# A nanobody against ClpS, mutation by mutation

The starting design is a nanobody that lays its three CDR loops against a mostly helical surface of ClpS, the ATP-dependent Clp protease adapter protein of Cyclonatronum. All structures and effects described here are computed: plausible predictions that no experiment has checked.

Target sequence: MKTIQSPGDPVSKSLFQRFSGPQEYDPENEDSFGPAEEVKDKVEEPPRYVVYLLNDDYSTFDFVVHVLVSIFRKSVEDAIRITNEVHHKGKGVCGMYTRQIAETKIMLVEEASSSAGFPLRAVMEEA

Starting nanobody: DVQLQASGGGSVQAGGSLRLSCVASQNILLLINIGWYRQVPGSQRERVALIQPDIIQYAGSVEGRFTISRDNAKNSIYLQMNNLKPEDSAVYYCRALADGIYWGQGTQVTVSS

Folding the sequences together gives this model.
Amino acid sequence: MKTIQSPGDPVSKSLFQRFSGPQEYDPENEDSFGPAEEVKDKVEEPPRYVVYLLNDDYSTFDFVVHVLVSIFRKSVEDAIRITNEVHHKGKGVCGMYTRQIAETKIMLVEEASSSAGFPLRAVMEEA
Amino acid sequence: DVQLQASGGGSVQAGGSLRLSCVASQNILLLINIGWYRQVPGSQRERVALIQPDIIQYAGSVEGRFTISRDNAKNSIYLQMNNLKPEDSAVYYCRALADGIYWGQGTQVTVSS
């Protein structure tokens, strides 16, 4: 069970944290053109997601290849390799993306599949 | 981005023919679910014809009268519309899917009785 409810508050830094955001004024007397230090400390990469195509018994090989080329921008050679992976291993990696882009890729696969009358599905997992 | 430019609309009498064209800014072999849609004011766009790598589909109301085709060398998709009826009057759009969903500008088709 996830009982990460500390009995106390997680307020160990609460009282003095409001000063950590120096929403500061223009340095009216300095030229602050070198805030690279702040950028380094605050850069945080968003989570990445891996997108897979899932095997099914009805989608054609050519449709899956075309989805990989068009939606996932794979070369034809890579699309064929991934399509074989989907067929033989049950799923195939299509790429890794930020969450929003991964969700978009899934939506595009669903649109292409629904329009073409195939049950092809894509899913995402946090990497 | 993909840009699609549709043309070929116009006015005809019932029983006439028109040919719509859609030119893509990218190699059309990199596109999927390429097709034609139409819209009458106040209604949602409806699919008229769809071309896939292996499959061509038509709305039942146009089957046998309309033919979708493509010319890969010209990055173009066509809709040949024969035996036009007043209910075919609409704004026609081409659409393609790739790394997004892309629409062309509409071209008006008007069929008078």

Numbering runs sequentially along each chain and follows no antibody scheme. In CDR1, Ile32 rests on the target's Phe63, His66, Val67 and Ser70. In CDR2, Leu50, Gln52 and Pro53 meet the target's Ser115, Ala116 and His66 respectively, while Asp54 lies near a like charge, the target's Asp62. In CDR3, Leu97 lies against the target's Ile71 and Glu111, and Arg95 and Asp99 form salt bridges with its Glu111 and Arg73.

Each mutant is made from, and compared with, the best design so far, called the incumbent.

## CDR3 and CDR1

What does R95Y do in CDR3? Predicted affinity falls sharply. Arg95 pairs with the target's Glu111, and the tyrosine mutant has no reliable placement on the target. A neutral ring cannot make that salt bridge, which probably helps anchor the loop.

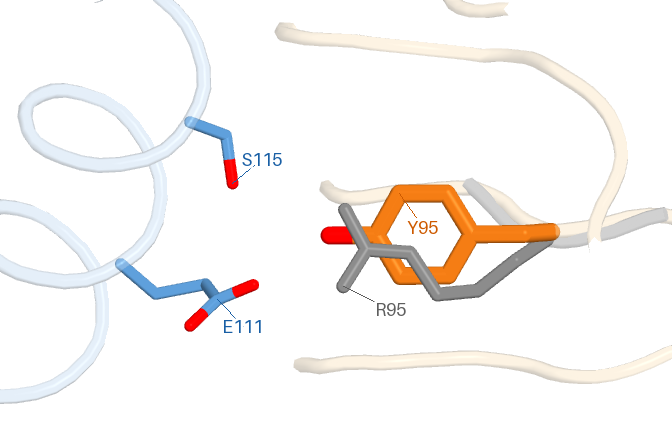
R95Y laid onto the earlier pose near the target's Glu111 and Ser115, with the old side chain gray, the new one orange and target residues blue. Each close-up shows one of several predicted models, with close polar atoms joined by dashes; the description keeps to bonds found in a majority of the models.

How do L29F and I32L in CDR1 fare together with I101P in CDR3? Predicted affinity is lower. Phe29 keeps a backbone hydrogen bond to the target's His66 and adds packing there, while Leu32 trades the target's Phe63 for Ile71. Position 101 only grazes the target either way, and the binder's Asn33 switches hydrogen-bond partners. These exchanges point to no single cause.

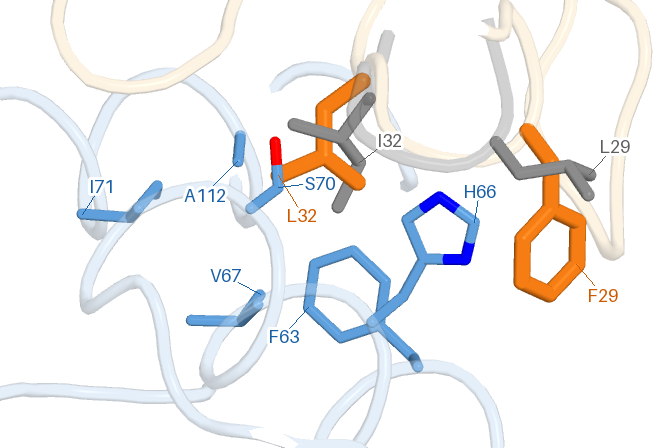
I32L and L29F, with the target's Phe63, His66, Val67, Ser70, Ile71 and Ala112.

What follows from L97V in CDR3? Predicted affinity decreases steeply. Leucine reaches the target's Ile71 and Glu111, whereas valine leaves the binding position uncertain. Shorter and branched closer to the backbone, it may fit this patch poorly.

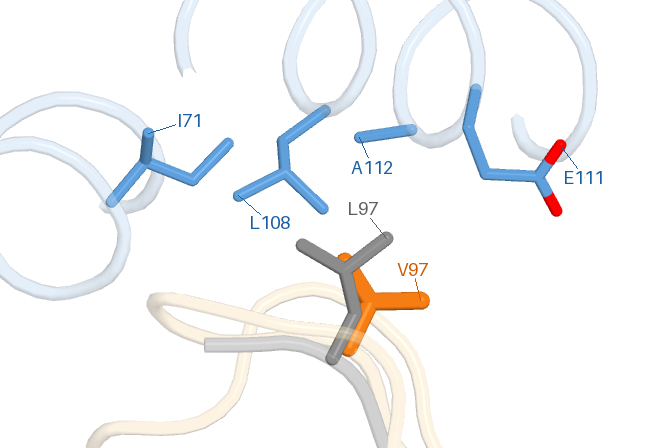
L97V beside the target's Ile71, Leu108, Glu111 and Ala112.

And L31F, in CDR1? Predicted affinity rises, and this mutant becomes the incumbent. Leu31 only brushes the target's His66 and Ser70, but Phe31 makes a backbone hydrogen bond to His66. The binder's Ile32 gives up Phe63 for Ile71 and Ala112, Asn33 leaves Ala112, and Gln52 bonds to the backbone of Ser115. The ring probably helps by reseating the loop, since it shows no packing of its own.

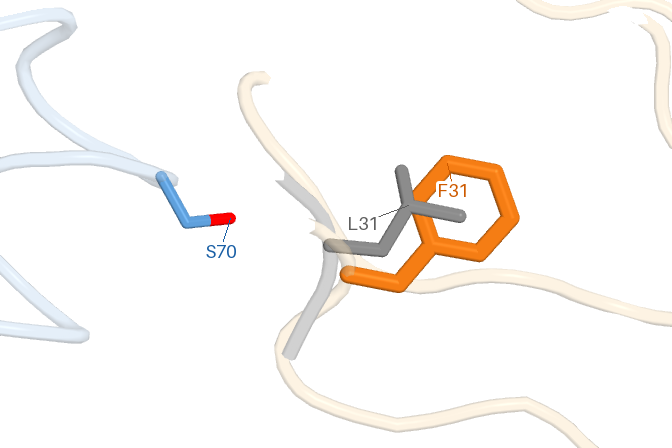
L31F beside the target's Ser70.

How does L97I compare in CDR3? Predicted affinity is far lower. The incumbent's leucine covers the target's Ile71, Leu108 and Glu111, yet its isomer yields no dependable complex. Isoleucine shares valine's early branch, which suggests that shape matters here beyond size and hydrophobicity.

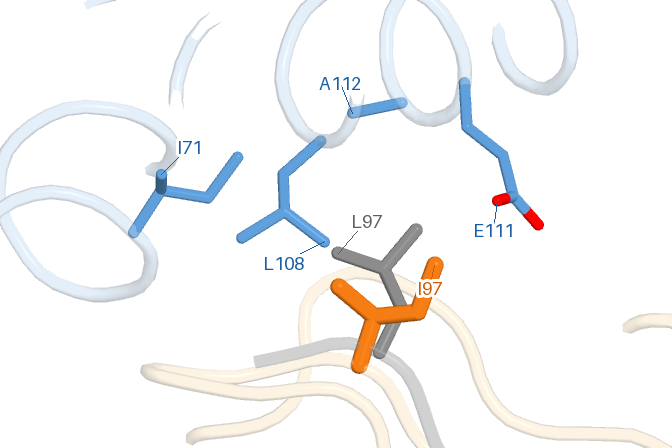
L97I laid onto the earlier pose, with the target's Ile71, Leu108, Glu111 and Ala112.

What happens when CDR1 takes F31L, I32V and N33S at once? Predicted affinity falls a long way. The mutant reverses the phenylalanine substitution, trims Ile32 where it spans the target's His66, Val67, Ser70, Ile71 and Ala112, and shortens Asn33, which hardly meets Ser115. No trustworthy arrangement emerges. Thinner hydrophobic packing is a plausible reason, though the mutations cannot be judged separately.

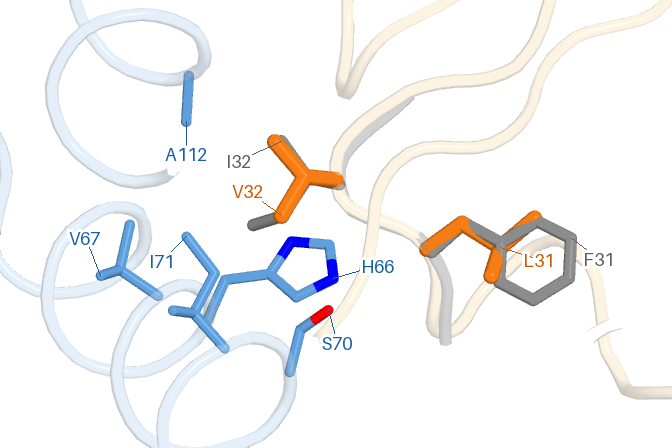
I32V and F31L laid onto the earlier pose, with the target's His66, Val67, Ser70, Ile71 and Ala112.

## CDR2 and its neighbours

What is the effect of Q52M in CDR2? Predicted affinity increases greatly, and Met52 is carried forward. Glutamine lies against the target's Ser115 and Ala116 and hydrogen-bonds to the Ser115 backbone. Methionine keeps the packing without the bond. A flexible nonpolar chain may suit this spot because burying an amide can cost more than its hydrogen bond repays.

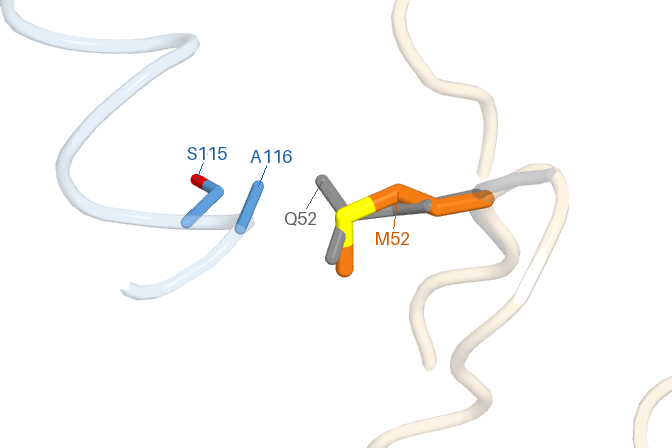
Q52M, with the old binder laid onto the new pose beside the target's Ser115 and Ala116.

What about P53L, next door? Predicted affinity is much lower. Pro53 sits against the target's Arg18 and His66, while leucine scarcely reaches His66 and the nanobody shifts. The binder's Leu30 and Phe31 lose their backbone bonds to Ser70 and His66, although Ile32 and Arg47 find new contacts. In this setting, proline's rigid ring may be holding the loop in place.

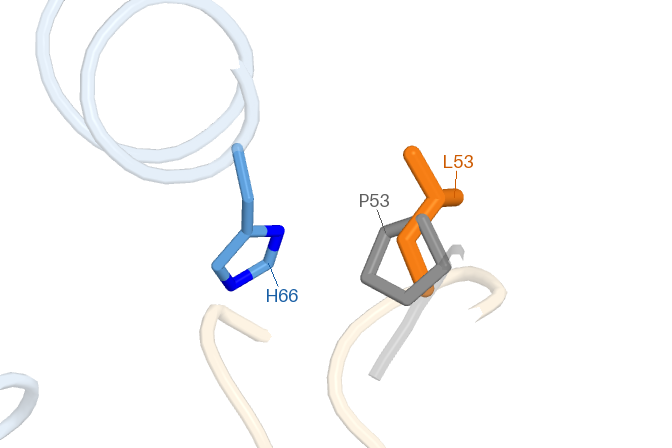
P53L, with the old binder laid onto the new pose beside the target's His66.

How does P53L behave alongside L29S and N33D in CDR1? Again, predicted affinity decreases markedly. Leu53 now lies against the target's Phe63 and His66, and Asp33 hydrogen-bonds to its Ser115. However, positions 29 and 53 both leave Arg18, the binder's Ile55 leaves Ala116, and Leu97 exchanges Ile71 and Leu108 for Ala112. The lost packing may outweigh the gains.

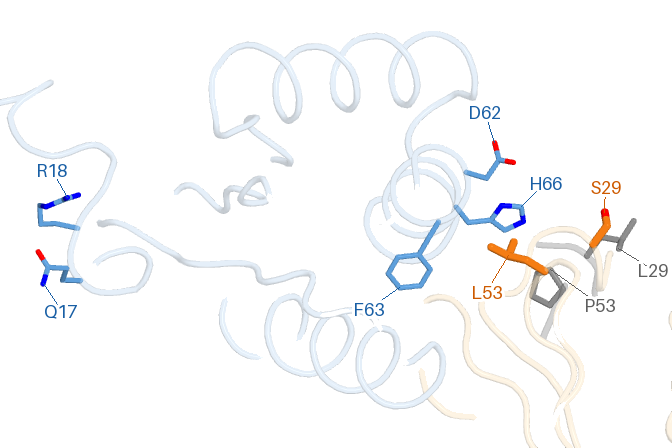
P53L and L29S, with the target's Gln17, Arg18, Asp62, Phe63 and His66.

## CDR1 along the His66 helix

What does F31P do to this loop? The mutant is far inferior by the predicted score. The backbone bond to the target's His66 survives, but the binder's Ile55 loses Ala116, and its Leu97 loses Ile71 and Leu108. Proline restricts the backbone, which could tilt the other loops away; the local contacts offer no explanation.

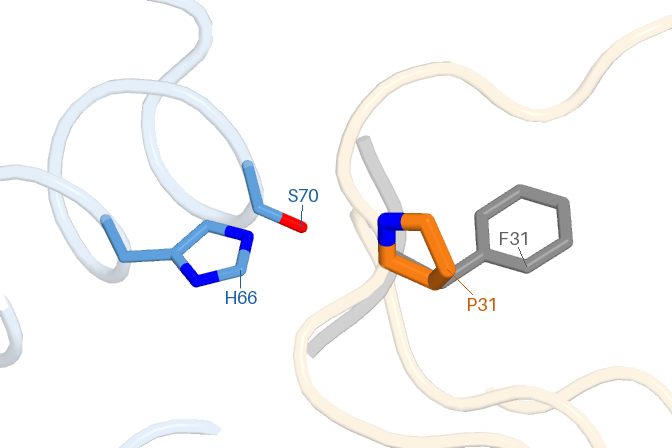
F31P beside the target's His66 and Ser70.

Where do L29R and I32V lead when combined with I55V in CDR2? Predicted affinity falls. Leu29 lies against the target's Arg18, whereas Arg29 merely skims His66. Val32 retains Ile71 and Ala112 but lets go of His66, Val67 and Ser70, and Val55 loses Ala116. The nanobody moves, and framework Arg47 gains a hydrogen bond to Ser115. Smaller side chains and a new positive charge near Arg18 could both contribute.

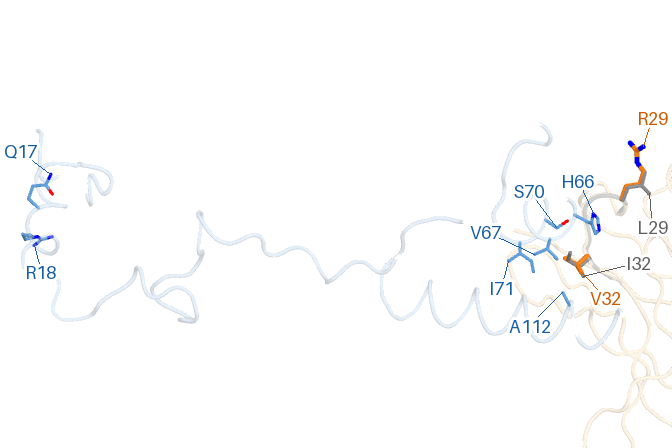
I32V and L29R, with the target's Gln17, Arg18, His66, Val67, Ser70, Ile71 and Ala112.

What comes of I32D together with L97R and D99G in CDR3? Predicted affinity is drastically lower. Ile32 and Leu97 both cover the target's Ile71, and Asp99 contacts its Ser70, Ile71 and Arg73, the last through a salt bridge. The mutant finds no credible binding position. Charges are costly to bury, so placing them on this largely nonpolar patch is a likely cause, and glycine also forfeits the salt bridge.

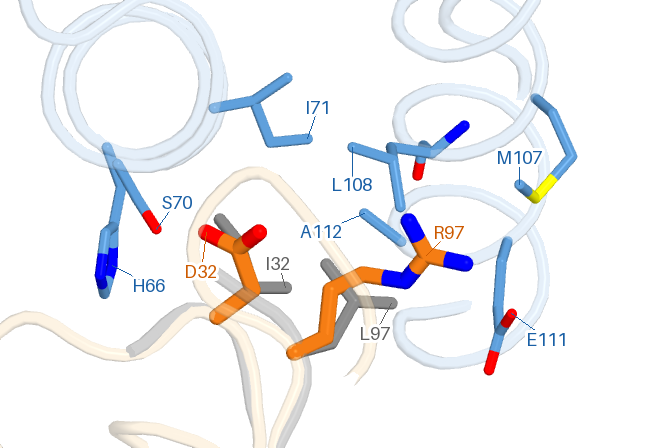
I32D and L97R laid onto the earlier pose, with the target's His66, Ser70, Ile71, Met107, Leu108, Glu111 and Ala112.

## CDR2 and the flanking loops

How do L29S and P53L fare with D54Y in CDR2? Predicted affinity is higher, and all three mutations enter the incumbent. The nanobody shifts, and Leu53 packs against the target's His66 and Val69, with a backbone bond to His66. Tyr54 reaches Val65 where aspartate had no lasting partner, while Ser29 sits free.

The binder's Leu30 and Phe31 lose their backbone bonds, but Ile32 gains one to His66 and reaches Leu108, and Arg47 bonds to the Ser115 backbone. Both earlier Leu53 mutants retained Asp54, so leucine's value appears to depend on its surroundings, perhaps on removing that charge near the target's Asp62.

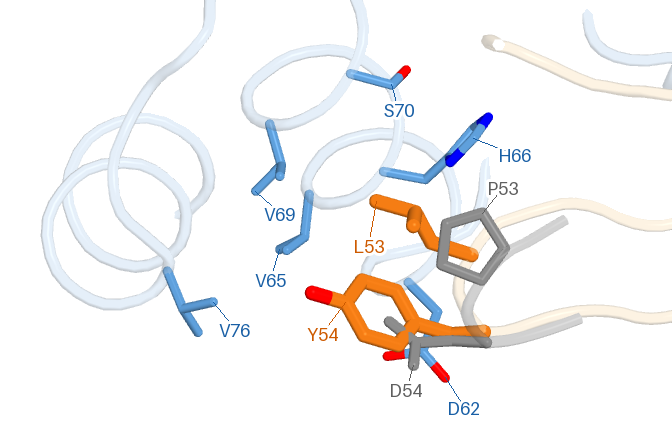
P53L and D54Y, with the old binder laid onto the new pose beside the target's Asp62, Val65, His66, Val69, Ser70 and Val76.

What does Y54L change? Predicted affinity is about the same, so tyrosine stays. Leucine loses the contact with the target's Val65 and makes no stable replacement. That contact therefore seems dispensable, and being uncharged may matter more here than being aromatic.

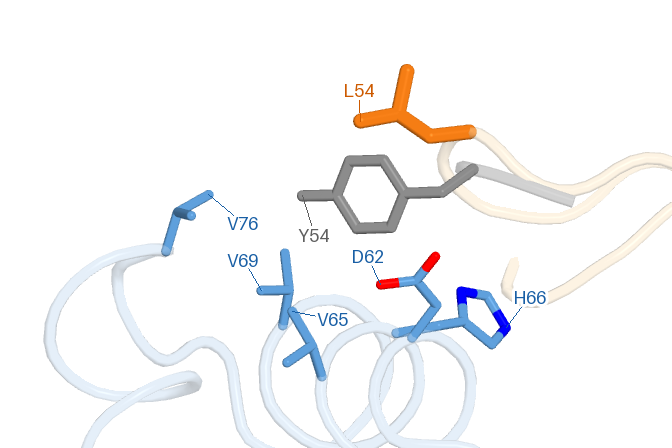
Y54L near the target's Asp62, Val65, His66, Val69 and Val76.

And D99E, in CDR3? Predicted affinity holds steady, and aspartate is kept. In the shifted complex, Asp99 no longer pairs with the target's Arg73 and only grazes Leu108. Glutamate likewise just brushes Met107 and Leu108, so its extra length apparently adds nothing.

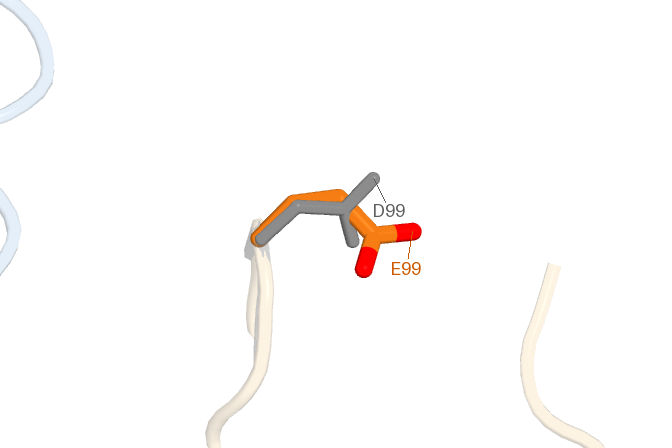
D99E, with no target residue close enough to be drawn.

What about L30Y, in CDR1? Predicted affinity is essentially unchanged, and leucine remains. Either side chain makes only glancing contact with the target's Arg73, suggesting room for variation here.

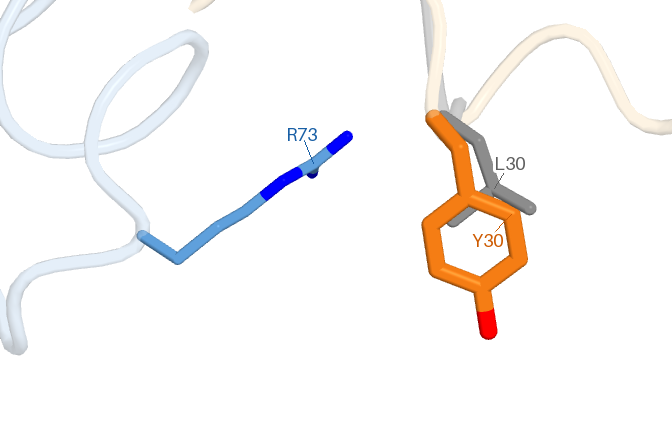
L30Y beside the target's Arg73.

## What ClpS asks of a binder

The best design carries L29S, L31F, Q52M, P53L and D54Y. Its interface is confidently modelled, and its predicted affinity is far higher than that of the starting nanobody.

Final sequence: DVQLQASGGGSVQAGGSLRLSCVASQNISLFINIGWYRQVPGSQRERVALIMLYIIQYAGSVEGRFTISRDNAKNSIYLQMNNLKPEDSAVYYCRALADGIYWGQGTQVTVSS

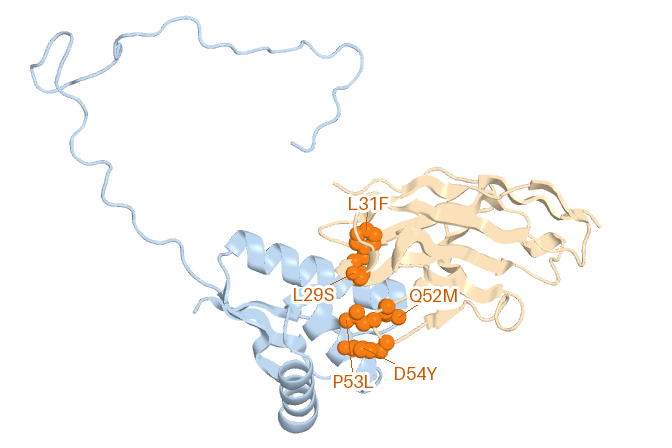
The whole final complex, with the target pale blue, the binder pale orange and the side chains that differ from the start as orange spheres.

The predictions favor a nonpolar core supported by polar anchors. The binder's Ile32 covers the target's Ser70, Ile71 and Leu108, and Leu97 covers Leu108, Glu111 and Ala112. Flexible Met52 lies across Phe63, His66 and Ala116, flanked by the binder's Leu50 and Ile55. Positively charged Arg95 pairs with Glu111, while Arg47 and Gln57 bond to the backbone of Ser115 and Ala116.

They also favor phenylalanine at binder position 31, and leucine at 53 when accompanied by Ser29 and an uncharged residue at 54. Positions 30 and 99 tolerate the substitutions tried in the final arrangement.

The changes to avoid, on these predictions, are tyrosine at 95, valine or isoleucine at 97, proline at 31, and P53L alone. Shrinking position 32 or charging 32 and 97 also looks unfavorable, although those mutations appear only in combinations.